# Designing an antibody Fv against an archaeal MarR family regulator

The target, a MarR family transcriptional regulator from Archaea, or possibly one domain of it: MVLATQMLKENEYVDNLPPSALEVLSVLRREGPLTPKELFEKTELAPRTVRYALKVLLNYKLVKKVPNLQDLRQNFYVVLE

The starting antibody Fv: VH: EVQLLESGGDLIQPGGSLRLSCAASGVTISSHAMSWVRQAPGKGLEWVSIIFVYGQILYADSVKGRFTISRDNSKNTLYLQMHSLRAEDTAVYYCARLRPRKSFDVWGKGTTVTVSS VL: DIVMTQSPSFLSASVGDRVTITCRASQGINDDLAWYQQKPGKAPKLLIQAASTLQSGVPSRFSGSGSGTEFTLTISSLQPEDFATYYCQQDDMFPLTFGQGTKVEIK

Computed backbone of the complex, before any changes:
Amino acid sequence: MVLATQMLKENEYVDNLPPSALEVLSVLRREGPLTPKELFEKTELAPRTVRYALKVLLNYKLVKKVPNLQDLRQNFYVVLE
Amino acid sequence: EVQLLESGGDLIQPGGSLRLSCAASGVTISSHAMSWVRQAPGKGLEWVSIIFVYGQILYADSVKGRFTISRDNSKNTLYLQMHSLRAEDTAVYYCARLRPRKSFDVWGKGTTVTVSS
Amino acid sequence: DIVMTQSPSFLSASVGDRVTITCRASQGINDDLAWYQQKPGKAPKLLIQAASTLQSGVPSRFSGSGSGTEFTLTISSLQPEDFATYYCQQDDMFPLTFGQGTKVEIK
Repeated sequence: MVLATQMLKENEYVDNLPPSALEVLSVLRREGPLTPKELFEKTELAPRTVRYALKVLLNYKLVKKVPNLQDLRQNFYVVLE
Repeated sequence: EVQLLESGGDLIQPGGSLRLSCAASGVTISSHAMSWVRQAPGKGLEWVSIIFVYGQILYADSVKGRFTISRDNSKNTLYLQMHSLRAEDTAVYYCARLRPRKSFDVWGKGTTVTVSS
Repeated sequence: DIVMTQSPSFLSASVGDRVTITCRASQGINDDLAWYQQKPGKAPKLLIQAASTLQSGVPSRFSGSGSGTEFTLTISSLQPEDFATYYCQQDDMFPLTFGQGTKVEIK
């Protein structure tokens, strides 16, 4: 039941994400990989809201990290699906 | 039911070019992140490249600028175009699907590339 | 790059033994850790994802645990078909990286 529910509703569980996470996910799908700074610039979200959204997306394993060699203080983030 | 079948591996001289193919059945490759992973003789596994659902691409540093991942959705086929091949590129090349919360859950049988003088 | 180090590199055990393989990450990776089994001449097969979640069709004698930097794969009662090399792999951060492998031999 759980696996079948996941298969039938895999894209629909995004309806349970906070609005900020949905917005960040949408921008990453179009323009990723992006850093948190780039996400702040491309959304109208506060920096702490962007970081919270990324934490949520990481927990759902919808995004993964890519090292930013030009700025080691922040990663790029990329959407898997 | 999902199957991935690689082809195009060959013996080739250093500096040569080769294109690998991965034909998929039971799955639509454009619906998933698709990756190449290689294994040198007697060695472990090394991630090579990935193409994500929305078209973003990443490469391992060891292959950047020499390899190009692509897909042809009408043929349900993933490709790895390899140029400027080196001895260290000698490996079995696997095609694999990466899914959220599922890791590399489907692998092909592999195709062997040997780069030797 | 996140370095994944497995221990032991080689292991010899009898059918029925409890086998434990460890994997250490060079930095925290939360639970973004997978285990694979590879038999000679075959592609890897996913056993465990997210450190502890058993894949469908994998025998219940396989289990995984750990988070952060230390992870284990346990085979509770080793069977003849478990002769293989086992790899851990982190999927927290690109490049995705694998441990060097643990070869398990059945006596």

Heavy and light chain residues carry the prefixes H: and L:, and target residues carry none. Numbering is sequential along each chain and follows no antibody scheme. Every structure and binding outcome here comes from computation, and none from measurement.

The site centers on strand residues Lys64, Lys65, Val66, Val78 and Val79, bordered by Lys61 and the C-terminal Leu80 and Glu81. CDR-H2 reaches across the valines to helical Leu28 and Arg29, CDR-H3 meets Tyr13, Tyr60 and the chain's end, and the light chain faces the lysines. Each variant is built on, and compared with, the best design so far, called the incumbent.

## The Arg29 edge and the lysine patch

The first variant is H:Gln56→Asn/L:Asp32→Ser/L:Leu96→Asp. H:Gln56 hydrogen-bonds to the Leu28 backbone, L:Asp32 forms salt bridges with Lys61 and Lys64, and L:Leu96 has no stable partner. Predicted binding is essentially unchanged, so the starting design stays. H:Asn56 bonds to the Gly32 backbone, L:Ser32 bonds to Lys61, and L:Asp96 pairs with Lys64, which L:Asp91 releases. At Glu81, H:Phe52 and H:Val53 gain contact while H:His32 loses it. Gains and losses may cancel, with one light chain carboxylate standing in for another.

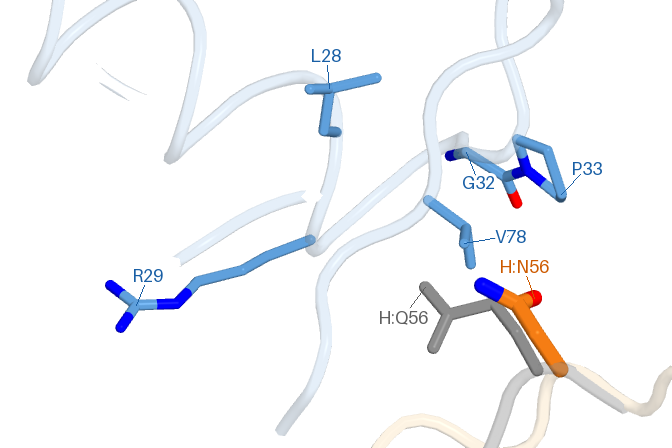
H:Gln56→Asn near Leu28, Arg29 and Gly32, with the old side chain gray, the new one orange and target residues blue. In every panel, a dashed line is a polar contact in that particular model; the discussion ignores those that don't recur across predictions.

Next comes H:Ser31→Asp/H:Tyr54→Arg/H:Arg99→Asn. H:Tyr54 hydrogen-bonds to Arg29 and lies against both it and Glu81. H:Ser31 only grazes Glu81, and H:Arg99 grazes Glu10 and Glu81. The predicted effect is strongly negative, and no reliable complex emerges. Placing arginine beside Arg29 and aspartate near Glu81 could cause repulsion at both spots, but the mutations cannot be judged separately.

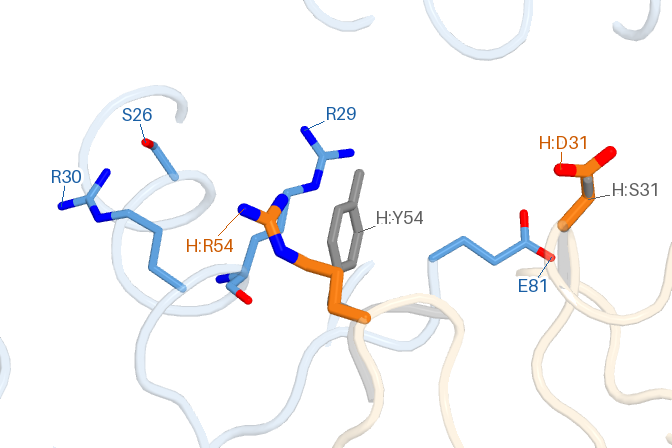
H:Tyr54→Arg and H:Ser31→Asp overlaid on the incumbent's pose, near Arg29, Arg30 and Glu81.

L:Asp32→Ser on its own replaces the carboxylate that bridges Lys61 and Lys64. Predicted binding is greatly reduced, leaving the binding mode uncertain. Serine can accept a hydrogen bond but cannot offset a lysine's charge. The first variant may have tolerated it because L:Asp96 supplied another acid nearby.

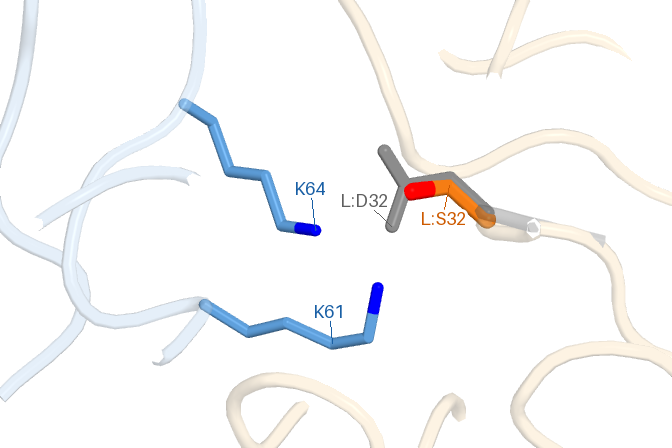
L:Asp32→Ser overlaid on the incumbent's pose, with Lys61 and Lys64.

## The C-terminal stretch and its neighbors

In H:Phe52→Leu/H:Val53→Pro/L:Asp31→Tyr, the outgoing phenylalanine rests on Val78 and Leu80, the valine on Glu81, and the aspartate pairs with Lys61. The combination is computed to be favorable and becomes the incumbent. H:Leu52 keeps Val78, H:Pro53 sits against Leu80, and L:Tyr31 lies along Lys61. H:Tyr54 now also touches Val79, and H:Gln56 bonds to that residue's backbone. The H:His32 bond to Glu81 and the L:Asp32 bridge to Lys64 disappear. A smaller side chain followed by a rigid proline may seat CDR-H2 better on the strand, although no single mutation can take the credit.

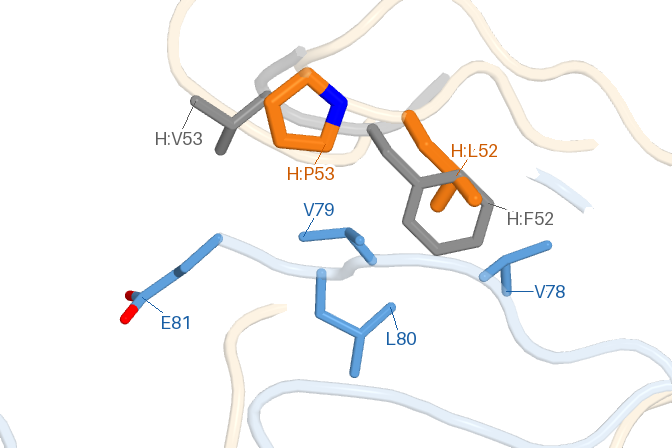
H:Phe52→Leu and H:Val53→Pro beside Val78, Val79, Leu80 and Glu81.

H:Tyr54→Lys/L:Ser52→Tyr/L:Asp92→Gln changes a tyrosine touching Arg29, Val79 and Glu81, a serine with no lasting contact, and the salt bridge partner of Lys65. This is predicted to be very harmful, and the complex cannot be placed with confidence. Lysine brings positive charge toward Arg29, while glutamine withdraws negative charge from Lys65. Either could matter, and the part played by L:Tyr52 is unknown.

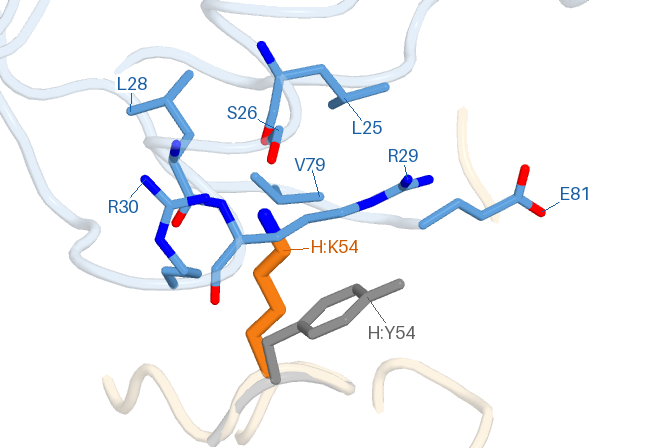
H:Tyr54→Lys overlaid on the incumbent's pose, among Arg29, Val79 and Glu81.

H:Gln56→Asn shortens a side chain that now bonds to the backbones of Leu28 and Val79 and rests against Gly32 and Pro33. Predicted binding is sharply reduced, with no dependable model of the complex. With one methylene fewer, the amide probably cannot span the same backbone groups. Asparagine was tolerated in the first variant, but there it had two companion mutations and a different CDR-H2, in which glutamine had no bond to Val79.

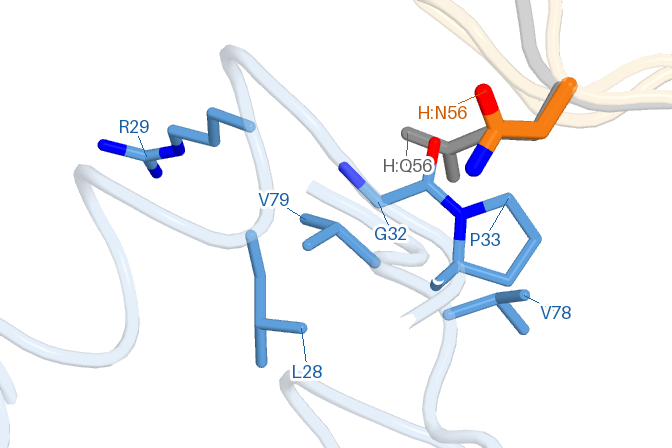
H:Gln56→Asn overlaid on the incumbent's pose, with Leu28, Gly32, Pro33 and Val79.

## Charged and polar contacts around the site

H:Arg99→His alters a CDR-H3 residue that forms a salt bridge with Glu10 in the incumbent. The change is computed to be highly unfavorable, and the pose becomes unreliable. Histidine is shorter and mostly neutral, so it is a poor substitute in that pair. Its ring might also disturb the loop that presents H:Pro100 and H:Arg101, and the result does not distinguish these explanations.

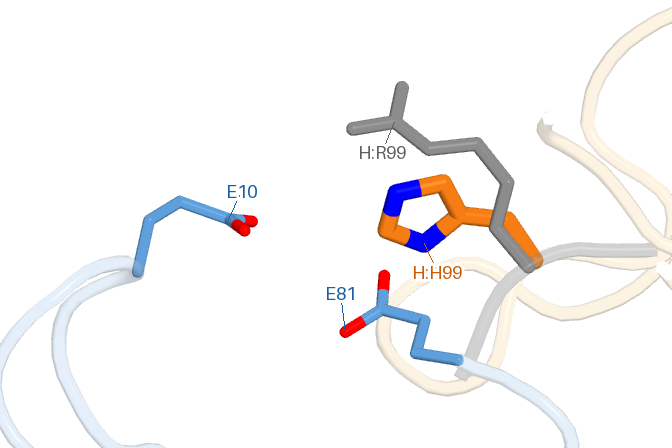
H:Arg99→His overlaid on the incumbent's pose, near Glu10 and Glu81.

L:Asp32→Ser is now made in a setting where the aspartate pairs only with Lys61. The predicted effect is strongly negative, with no well-defined complex. Since L:Tyr31 has replaced the neighboring acid, this mutation probably leaves Lys61 short of countercharge.

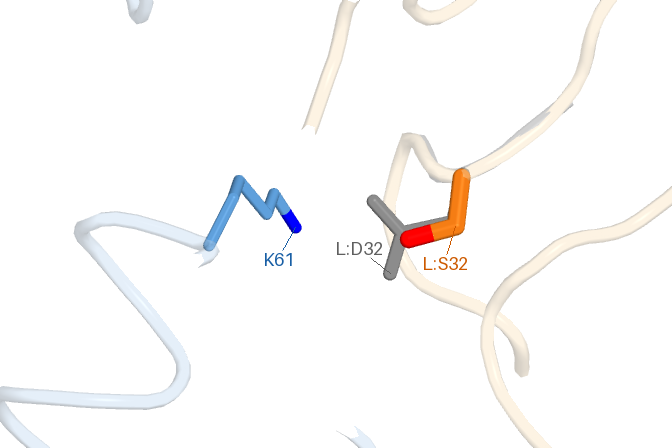
L:Asp32→Ser overlaid on the incumbent's pose, next to Lys61.

H:Gln56→Ile puts a branched hydrocarbon in place of the amide that bonds to Leu28 and Val79 beside Gly32 and Pro33. Predicted binding is reduced, though less severely than with asparagine. H:Ile56 still nestles against Gly32 and Pro33 but cannot make the side chain hydrogen bonds. This suggests that glutamine contributes both packing and polar reach, and that isoleucine preserves only the packing.

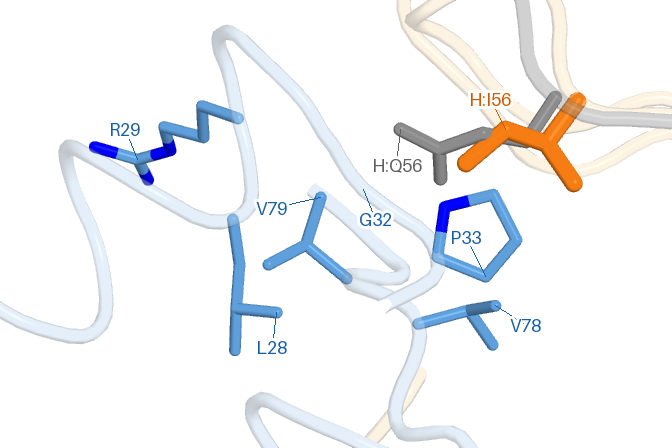
H:Gln56→Ile among Leu28, Gly32, Pro33 and Val79.

## The strand face and the heavy chain loops

L:Tyr31→Asn/L:Asp92→Leu/L:Phe94→Ile involves the residue lying along Lys61, the partner of Lys65, and a ring that covers Lys64, Val66 and Val78. L:Phe94 also makes a main chain hydrogen bond with Lys65. The set is predicted to be very harmful and yields no trustworthy pose. Leucine cannot form a salt bridge, and β-branched isoleucine offers less flat surface than phenylalanine, but the blame cannot be divided among the mutations.

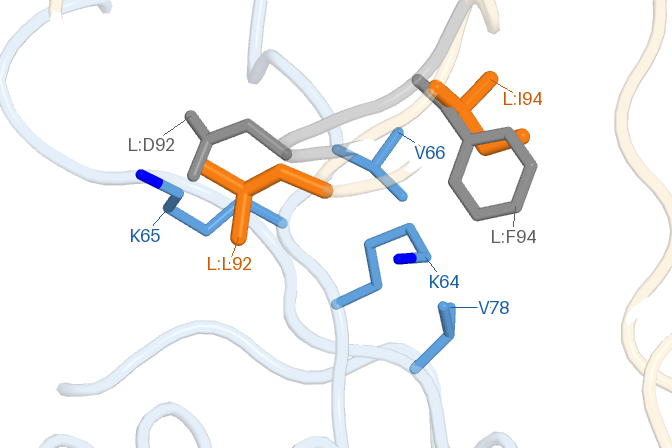
L:Phe94→Ile and L:Asp92→Leu overlaid on the incumbent's pose, with Lys64, Lys65, Val66 and Val78.

H:Tyr54→Arg, now alone, replaces the ring that bonds to Arg29 and lies against Arg29, Val79 and Glu81. Predicted binding is greatly reduced, and the docking is uncertain. Arginine could in principle pair with Glu81, but lost aromatic packing and repulsion from Arg29 and nearby Arg30 probably outweigh that. The same reasoning fits both earlier variants with a positive charge here.

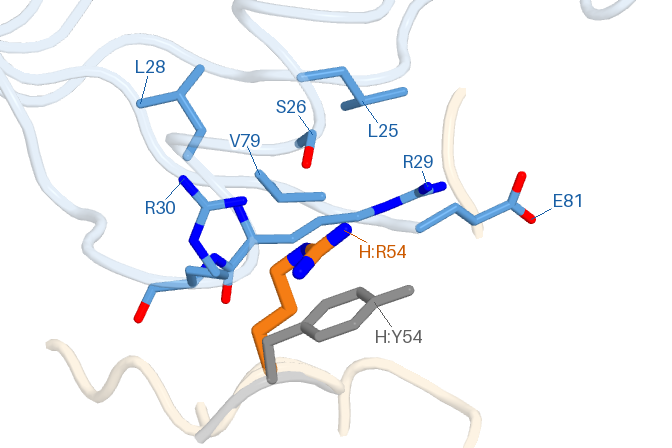
H:Tyr54→Arg overlaid on the incumbent's pose, near Arg29, Arg30, Val79 and Glu81.

H:Ala33→Gly removes a methyl group from a CDR-H1 residue with no persistent target contact. The mutation is predicted to be helpful and is carried into the new incumbent. Glycine makes no contact either, but H:Leu52 gains Leu80, while H:Arg99 loses its bridge to Glu10. Extra room or flexibility may let the neighboring loops settle, though the contacts do not clearly explain the gain. The Glu10 bridge appears dispensable, so its loss alone may not account for the H:Arg99→His result.

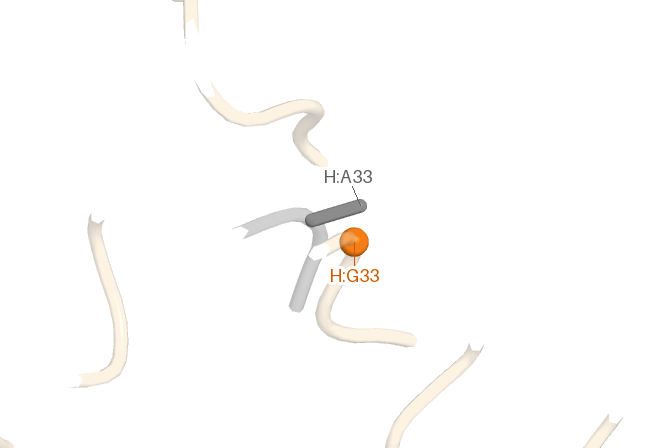
H:Ala33→Gly, with no target residue close enough to be drawn.

## The light chain along Lys61 to Pro67

H:Leu52→Asn/L:Asp92→Glu/L:Met93→Trp changes the leucine on Val78 and Leu80, the aspartate paired with Lys65, and the methionine against Lys65 and Pro67. The predicted effect is heavily negative, and no convincing arrangement is found. Asparagine is polar for such a hydrophobic spot, tryptophan may crowd Pro67, and glutamate keeps the charge but shifts its position. Any of these could be responsible.

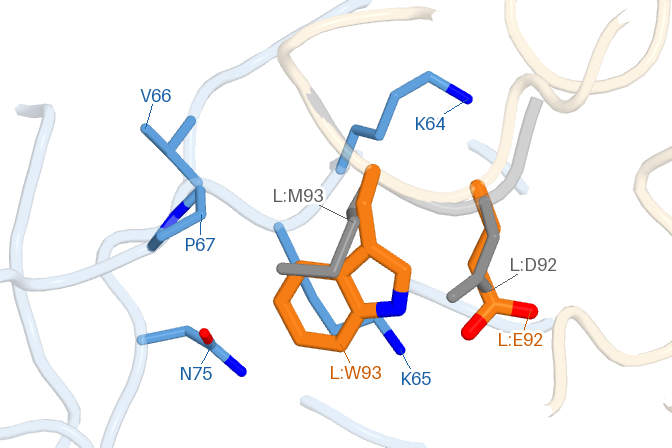
L:Met93→Trp and L:Asp92→Glu overlaid on the incumbent's pose, near Lys65, Pro67 and Asn75.

L:Asp32→Ser is applied to the incumbent carrying H:Gly33, where the aspartate still pairs with Lys61. It is computed to be very unfavorable, and the pose is again in doubt. The consistent result for this single mutation across backgrounds points to a need for negative charge in this area.

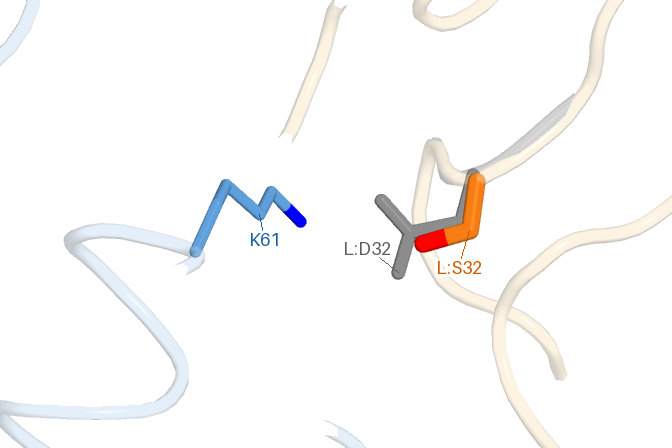
L:Asp32→Ser overlaid on the pose of the H:Gly33 incumbent, beside Lys61.

L:Leu96→Asp replaces a CDR-L3 leucine that by now rests against Lys64. Predicted binding is improved, and the mutation is kept. L:Asp96 forms a salt bridge with Lys64, while L:Asp91 moves its own bridge from Lys64 to Lys61. Leu80 gains contact with L:Phe94 and loses it with H:Leu52. With L:Asp32 still present, unlike in the first variant, the added acid probably lets the light chain balance the lysines more fully.

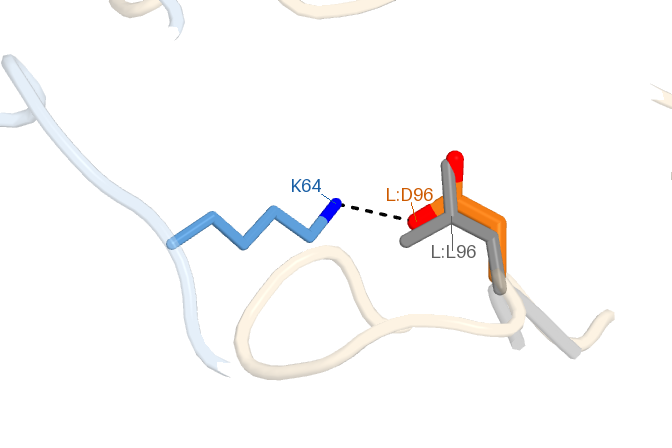
L:Leu96→Asp next to Lys64.

## The whole interface

The best design carries H:Ala33→Gly/H:Phe52→Leu/H:Val53→Pro/L:Asp31→Tyr/L:Leu96→Asp. Its predicted binding is greatly improved over the start, and its interface is modelled with confidence.

The final sequence: VH: EVQLLESGGDLIQPGGSLRLSCAASGVTISSHGMSWVRQAPGKGLEWVSIILPYGQILYADSVKGRFTISRDNSKNTLYLQMHSLRAEDTAVYYCARLRPRKSFDVWGKGTTVTVSS VL: DIVMTQSPSFLSASVGDRVTITCRASQGINYDLAWYQQKPGKAPKLLIQAASTLQSGVPSRFSGSGSGTEFTLTISSLQPEDFATYYCQQDDMFPDTFGQGTKVEIK

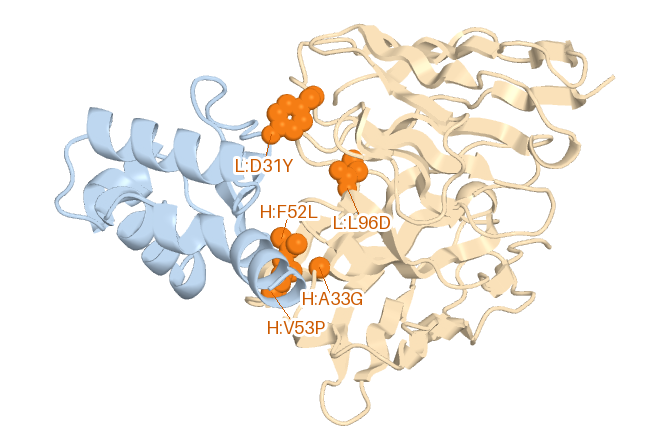
The final complex, with the target pale blue, the binder pale orange and side chains that differ from the start as orange spheres.

The predictions favor a well-placed group of light chain acids: L:Asp32 and L:Asp91 for Lys61, L:Asp96 for Lys64, and L:Asp92 for Lys65. The case is firmest at positions 32 and 96, since L:Asp92 changes only in combinations. Placement seems to matter as well as charge, because L:Asp31 is lost in an improved variant.

Over Val66, Pro67, Val78 and Leu80, the favored design has nonpolar side chains: H:Leu52, H:Pro53, H:Leu58, L:Met93 and L:Phe94, with a small H:Gly33 set back from the target. At the Arg29 edge, the predictions favor a neutral aromatic that can hydrogen-bond, H:Tyr54, and an amide long enough to reach the target backbone, H:Gln56. H:Pro100 and H:Arg101 cover Lys61, Glu81 and nearby residues, although neither is varied.

The changes the predictions disfavor are positive charge at H:Tyr54, shortening H:Gln56 or making it nonpolar, histidine in place of H:Arg99, and removing the charge of L:Asp32 without supplying another acid nearby.